# A nanobody against a DUF4276 family protein

Our target was a DUF4276 family protein from Polyangiaceae: MVVEGPDDARTVPGLVDRVVEGAVPVLKGKLGRARSFCGLDANAPFVMWSAIHQYPVPRRHGHFGGKPGLEDARTAVLALRCFVARNPQPEAVVLVRDSDGKEAERRQGLEQARQDFAWPFEVLLGVAHPMRECWVLAGFVPESKREETSLAALRKELGFDPTARSHELDASSKTAKKSPKRVLDRLTGDDDEREARCWTEPTLGHLRQRGHGNGLAAFLDEVEARLVPIFSDAGTGDDAGAGLGPPQPCAPEGDEASAKVPSRS

The starting nanobody, numbered sequentially along its chain, was: EVQLVESGGGLVQPGGSLTLSCAASGFTISRSAMAWYRQAPGKKRELVAGIYSGGDEIYMDSVKGRFTISRDNAKNSVYLQMNSLRAEDTAVYYCAAAVKPGGDKLRYWGQGTLVTVSS

Folding the sequences together gives this model.
Amino acid sequence: MVVEGPDDARTVPGLVDRVVEGAVPVLKGKLGRARSFCGLDANAPFVMWSAIHQYPVPRRHGHFGGKPGLEDARTAVLALRCFVARNPQPEAVVLVRDSDGKEAERRQGLEQARQDFAWPFEVLLGVAHPMRECWVLAGFVPESKREETSLAALRKELGFDPTARSHELDASSKTAKKSPKRVLDRLTGDDDEREARCWTEPTLGHLRQRGHGNGLAAFLDEVEARLVPIFSDAGTGDDAGAGLGPPQPCAPEGDEASAKVPSRS
Amino acid sequence: EVQLVESGGGLVQPGGSLTLSCAASGFTISRSAMAWYRQAPGKKRELVAGIYSGGDEIYMDSVKGRFTISRDNAKNSVYLQMNSLRAEDTAVYYCAAAVKPGGDKLRYWGQGTLVTVSS
């Protein structure tokens, strides 16, 4: 899993688990035993985009030169190559990144990286537009009169509902009127457990409906299409190779989980 | 029709060497990413080595320095040179191709060739 930061490392697994448990109900309450999230370092559950260049840099030949998405594609290809080198190789890699106001270019870059090679794992793409907080806001439903009042004030201040149209929160400054971080903090009180309920409690239908403009619906579709078949007995092994079934789920294992990432001195 | 045909598998002692070959027909490999995969009994399939259309190579850690992927565009063939073979290298080896440069999935697979490493 490659993400922008620690907050994404809570949100992204939570959303993944919602989709997998919804599609494979026998895993509900058991999913933590059937899957693990890994970064590139031993026992790390994720790696940050900013840390990818600290790993051995593979040689690049630039057919991406000067094209839209080039730097995003290069960094994502580096990450995917590091996961190929990893022992064991993961069954899927999840790439989630903020759009930073450039959703189409960001998405194109990640898609270019997914297409750069025939990777030995599924590659799932998420572009949070403009950022992760907008995915959280899509799941916000007021739980108290105080929250209802705060949301009503924000609707009046903004001229739109920030939970229904969170993609329109396009300011990067934390103090700006249209800051996703400011709006989320006003609604949740900067409470991690309250934020977590924004993706754990709403229906997936609610999240998809409100997540159309911010990239959340597209990410949930990625999980359903590319990750769910790995957990299902009826998986789509036809794409993975003739006569080969879907990969078996791995239980968490101490020795295999400690497989070394190649480190360069 | 697109076809990939592997050859060169067999029984070999630990520390020995083999060269696997993959002859492609129905497309030109020079514009395609090519790969060698393996699957041991009871284990998931894994990428052993890959080669980009531009010639960049990619390896899993356990074979790096022992295995070499190469391509001969004139013969429309891909090779896997396997040196210093170990018992854990015992598997069915598959050649695979993404017909378009960069494609997001492998479209074509060979039938596989068995490599057995035992004393």

Every structure and binding effect described here was predicted by computation rather than measured.

## CDR2 and CDR3 around the target's Gln115 to Phe117

Round one paired G50Q with G102A and scored far below the starting design, our first reference. The binder's Gly50 had only grazed the target's Phe117, as Gly102 had grazed Gln115, and the variant had no reliable pose. Perhaps one site lacked room for a side chain, but we could not tell which.

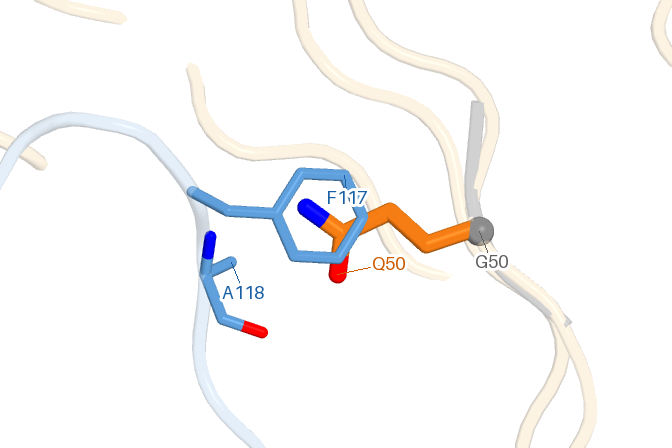
G50Q laid onto the earlier pose near target Phe117 and Ala118, with the old side chain gray, the new one orange and target residues blue. Dashes in these pictures mark polar contacts in a single prediction; the text follows the consensus of the predictions, so the two can differ.

With D56E in round two, the modelled interface deteriorated sharply. The binder's Asp56 had rested against the target's His61, whereas the glutamate variant could not be placed with confidence. Since the charge was unchanged, the extra length was the likely problem.

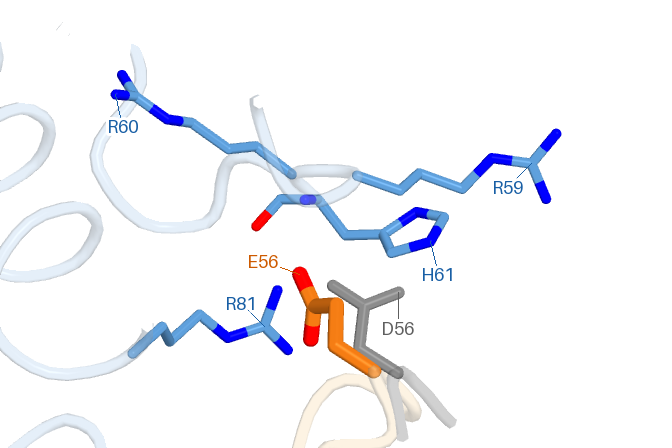
D56E laid onto the earlier pose, with target Arg59, Arg60, His61 and Arg81.

Round three, Y52H, also scored far below the reference. The binder's Tyr52 had hydrogen-bonded to the target's Asp116 and lain against both Asp116 and Phe117. Histidine left the pose uncertain, suggesting that a smaller, more polar ring suited this surface poorly.

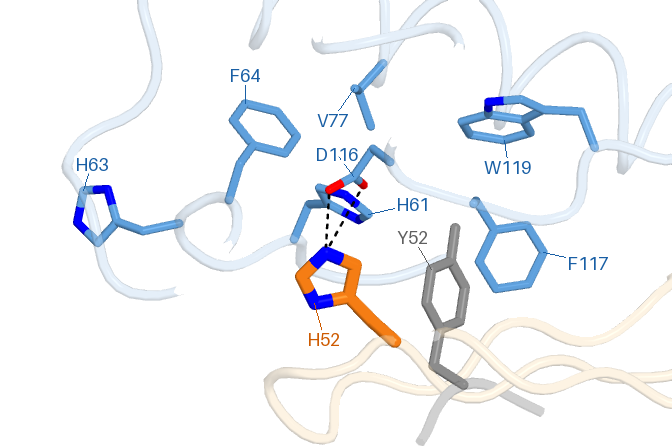
Y52H among target His61, Asp116, Phe117 and Trp119.

In round four, S53T left the modelled interaction essentially unchanged, and the starting design remained the reference. Neither serine nor threonine kept a consistent contact with the target here.

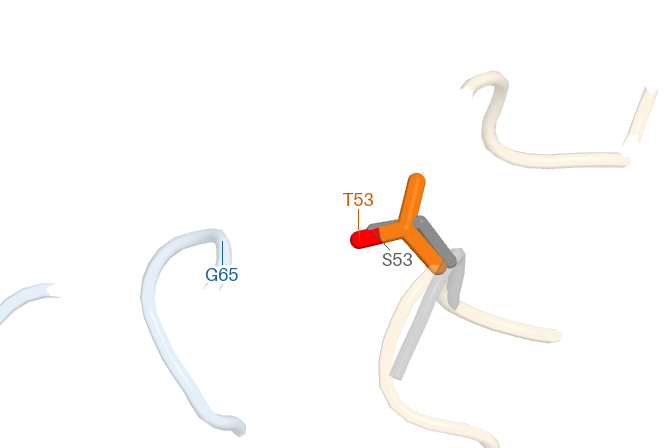
S53T near target Gly65, with the old binder laid onto the new pose.

Round five combined Y52F and K105E, and the modelled interface improved, making this the new reference. The binder's Phe52 gave up tyrosine's hydrogen bond but still lay against the target's Asp116 and Phe117, and now met Arg81 and Trp119 too. In CDR3, Lys105 had sat near the target's Arg226, one positive charge beside another. Glutamate removed that pairing without forming a stable contact itself.

The pose also moved. The binder's Tyr37 gained a hydrogen bond to the target's Trp119 backbone, its Leu47 reached target Phe117, and its Ser53 bonded backbone to backbone with target Asp116, while contacts from binder Leu47, Ile58 and Asp61 to target Gln89, Arg81 and Ala85, respectively, were lost. Better ring packing or relieved repulsion could explain the gain, as neither mutation was tested alone.

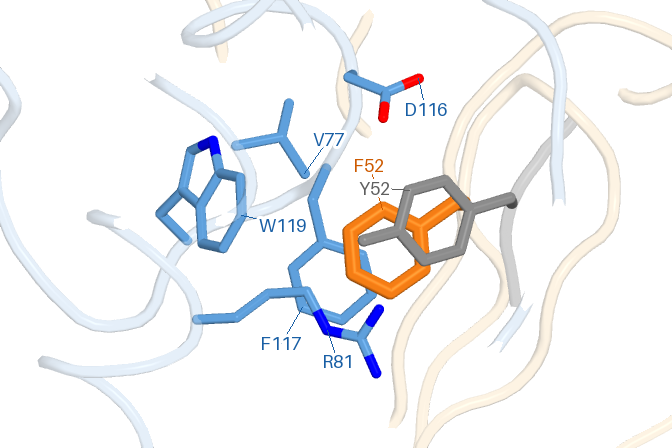
Y52F with target Arg81, Asp116, Phe117 and Trp119, the old binder laid onto the new pose.

Round six tried D56Y, and the modelled interaction became much weaker. In the new reference, the binder's Asp56 touched the target's His61 and hydrogen-bonded to its backbone. Tyrosine yielded no dependable pose, perhaps because, like glutamate, it was too large to reproduce that fit.

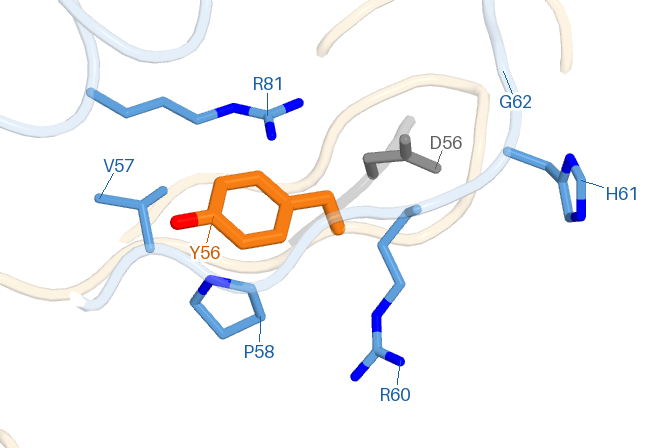
D56Y beside target Pro58, Arg60, His61 and Arg81.

## CDR3 along the target's Gln115 to Glu122

G103E, in round seven, scored far below the reference. The binder's Gly103 had just brushed the target's Gln115 and Arg226. You might expect glutamate to welcome a nearby arginine, yet no convincing pose emerged. The loop may have needed glycine's small size or backbone freedom.

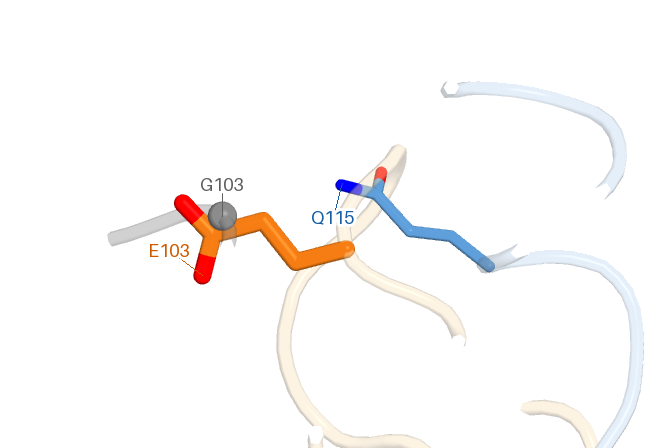
G103E laid onto the earlier pose, next to target Gln115.

Round eight brought R107M, and the modelled interface deteriorated. The binder's Arg107 had lain against the target's Ala118, hydrogen-bonded to the Trp119 backbone and formed a salt bridge with Glu122. In a shifted pose, methionine kept only the Ala118 contact, so arginine's polar tip probably mattered.

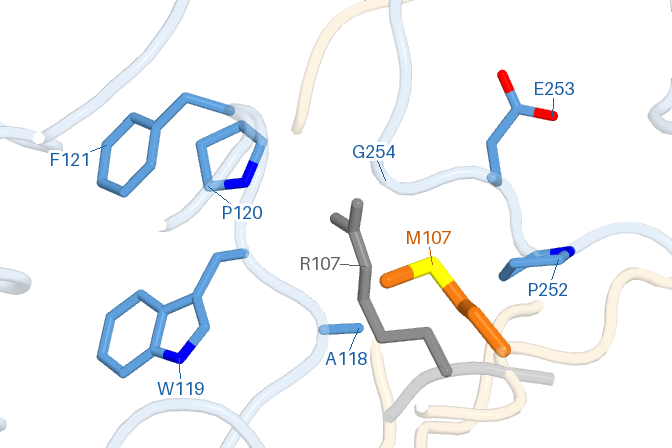
R107M alongside target Ala118, Trp119, Pro120 and Phe121.

## The surface facing the target's Phe117 and Ala118

In round nine, I58L made the modelled interaction much stronger and was carried into the reference. Both side chains at this CDR2 position pressed against the target's Phe117, so the local contacts did not explain the size of the gain. But the binder shifted: its Glu105 now met the target's Arg114 and Gln115, while its Arg107 lost the salt bridge to target Glu122. Moving the side chain's branch point may have let the whole nanobody settle more favorably.

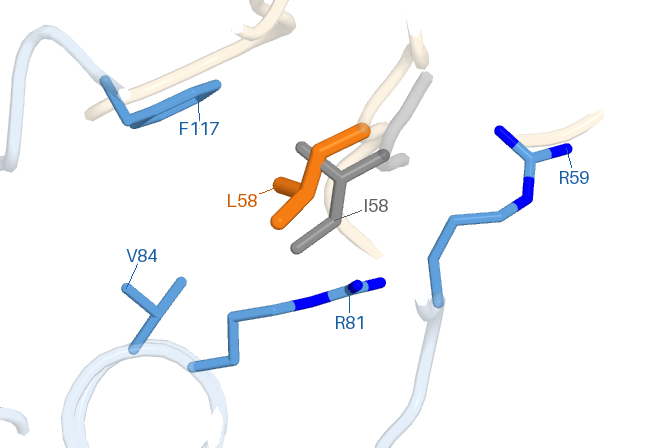
I58L with target Arg59, Arg81, Val84 and Phe117.

Round ten, E57D, scored about level with the reference and was not kept. The backbone of the binder's Glu57 had hydrogen-bonded to the target's Arg59, while aspartate made no lasting contact. That bond apparently contributed little.

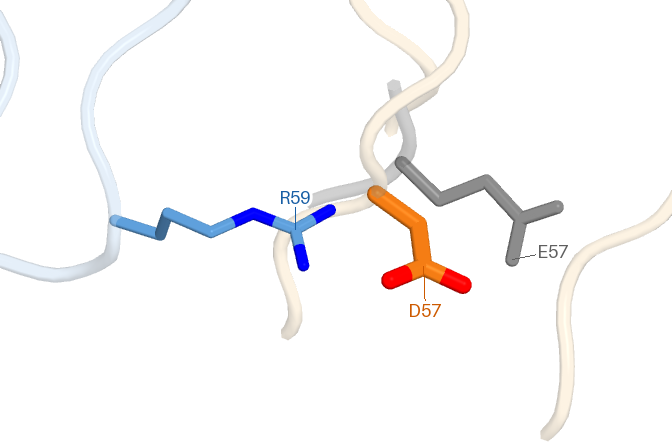
E57D beside target Arg59.

With A35R in round eleven, the modelled interface deteriorated badly. Ala35, in the binder's CDR1, had made only glancing contact with the target's Ala118, and the arginine variant could not be positioned reliably. There was probably no space for a long, charged side chain.

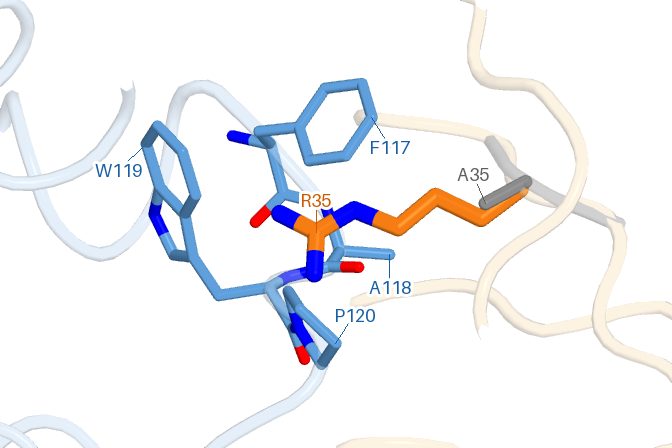
A35R laid onto the earlier pose, facing target Phe117, Ala118, Trp119 and Pro120.

Round twelve introduced E57K and L58K together and scored far below the reference. The binder's Glu57 backbone had bonded to target Arg59, and its Leu58 had rested on target Phe117, but the double lysine variant gave no trustworthy pose. Positive charge near that arginine, or the loss of a hydrophobic partner for the ring, could have been responsible.

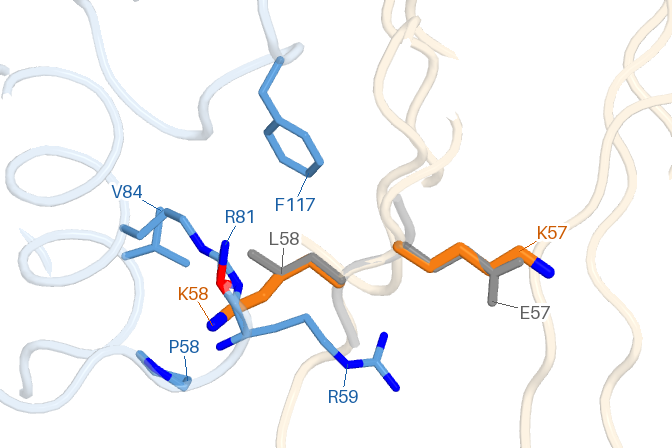
E57K and L58K laid onto the earlier pose, with target Arg59, Arg81, Val84 and Phe117.

## The CDR2 turn between the target's His61 loop and Asp116

Round thirteen paired G54S with D56S, and the modelled interaction got far weaker. The binder's Gly54 had skimmed the target's His61, His63, Gly65, Gly66 and Asp116; in a shifted pose, Ser54 kept only the faint touch on Asp116. The binder's Asp56 had packed against target His61 and hydrogen-bonded to it, whereas Ser56 leaned on Arg60 instead. Crowding in the turn and the loss of the His61 contacts were both plausible causes, and this round could not separate them.

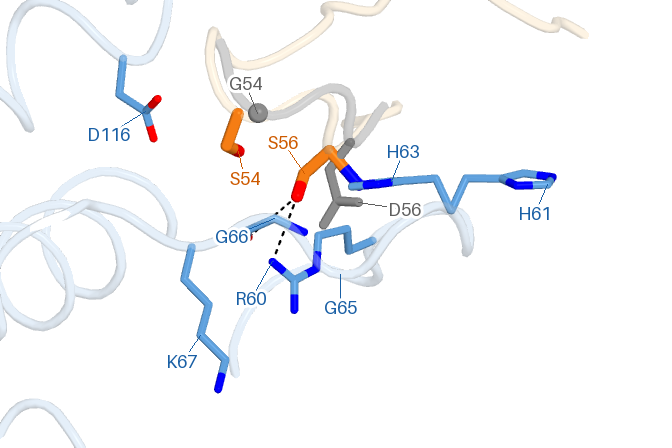
G54S and D56S among target Arg60, His61, His63, Gly65 and Asp116.

Round fourteen returned to S53T, which scored above the reference and replaced it. By now the binder's Ser53 lay against the target's Asp116 and hydrogen-bonded to it, including backbone to backbone. Threonine kept those contacts, added a bond from its own backbone to Asp116, and made another to the backbone of target Gly65. Recall that the same mutation made no real difference in round four. It seems to have helped only once this position had been brought against the target.

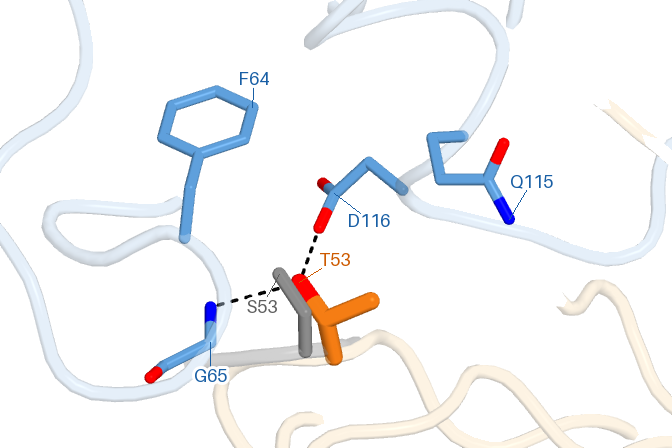
S53T with target Phe64, Gly65, Gln115 and Asp116.

## The interface as a whole

The best design carried Y52F, S53T, I58L and K105E, and scored far above the start with a confidently predicted interface: EVQLVESGGGLVQPGGSLTLSCAASGFTISRSAMAWYRQAPGKKRELVAGIFTGGDELYMDSVKGRFTISRDNAKNSVYLQMNSLRAEDTAVYYCAAAVKPGGDELRYWGQGTLVTVSS

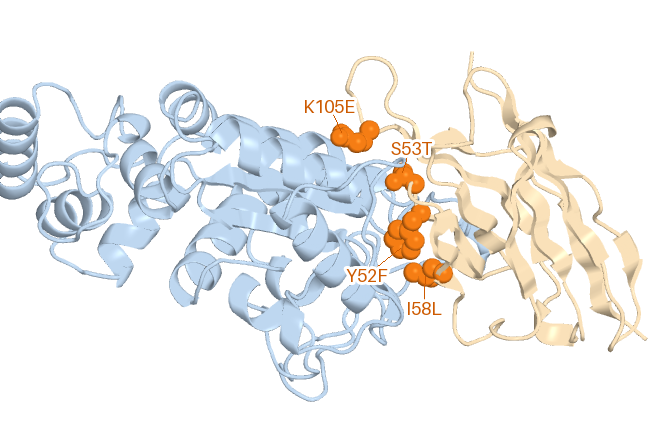
The whole final complex, with the target pale blue, the binder pale orange and the side chains that differ from the start as orange spheres.

So what did this target want? The predictions favored hydrophobic cover for its Phe117, supplied by the binder's Ala33, Leu47, Phe52 and Leu58. Beside that patch, they favored binder Thr53 bridging target Asp116 and Gly65, and binder Tyr37 and Arg107 hydrogen-bonding to the target backbone around Trp119. An acidic residue suited binder position 105, which ended up forming salt bridges with target Arg114 and Arg226.

On the binder, the predictions argued against histidine at 52, methionine at 107, large charged residues at 35 or 103, and anything tried in place of Asp56. More tentatively, since those mutations came in pairs, they favored keeping glycine at 50, 54 and 102, and keeping lysine away from 57 and 58.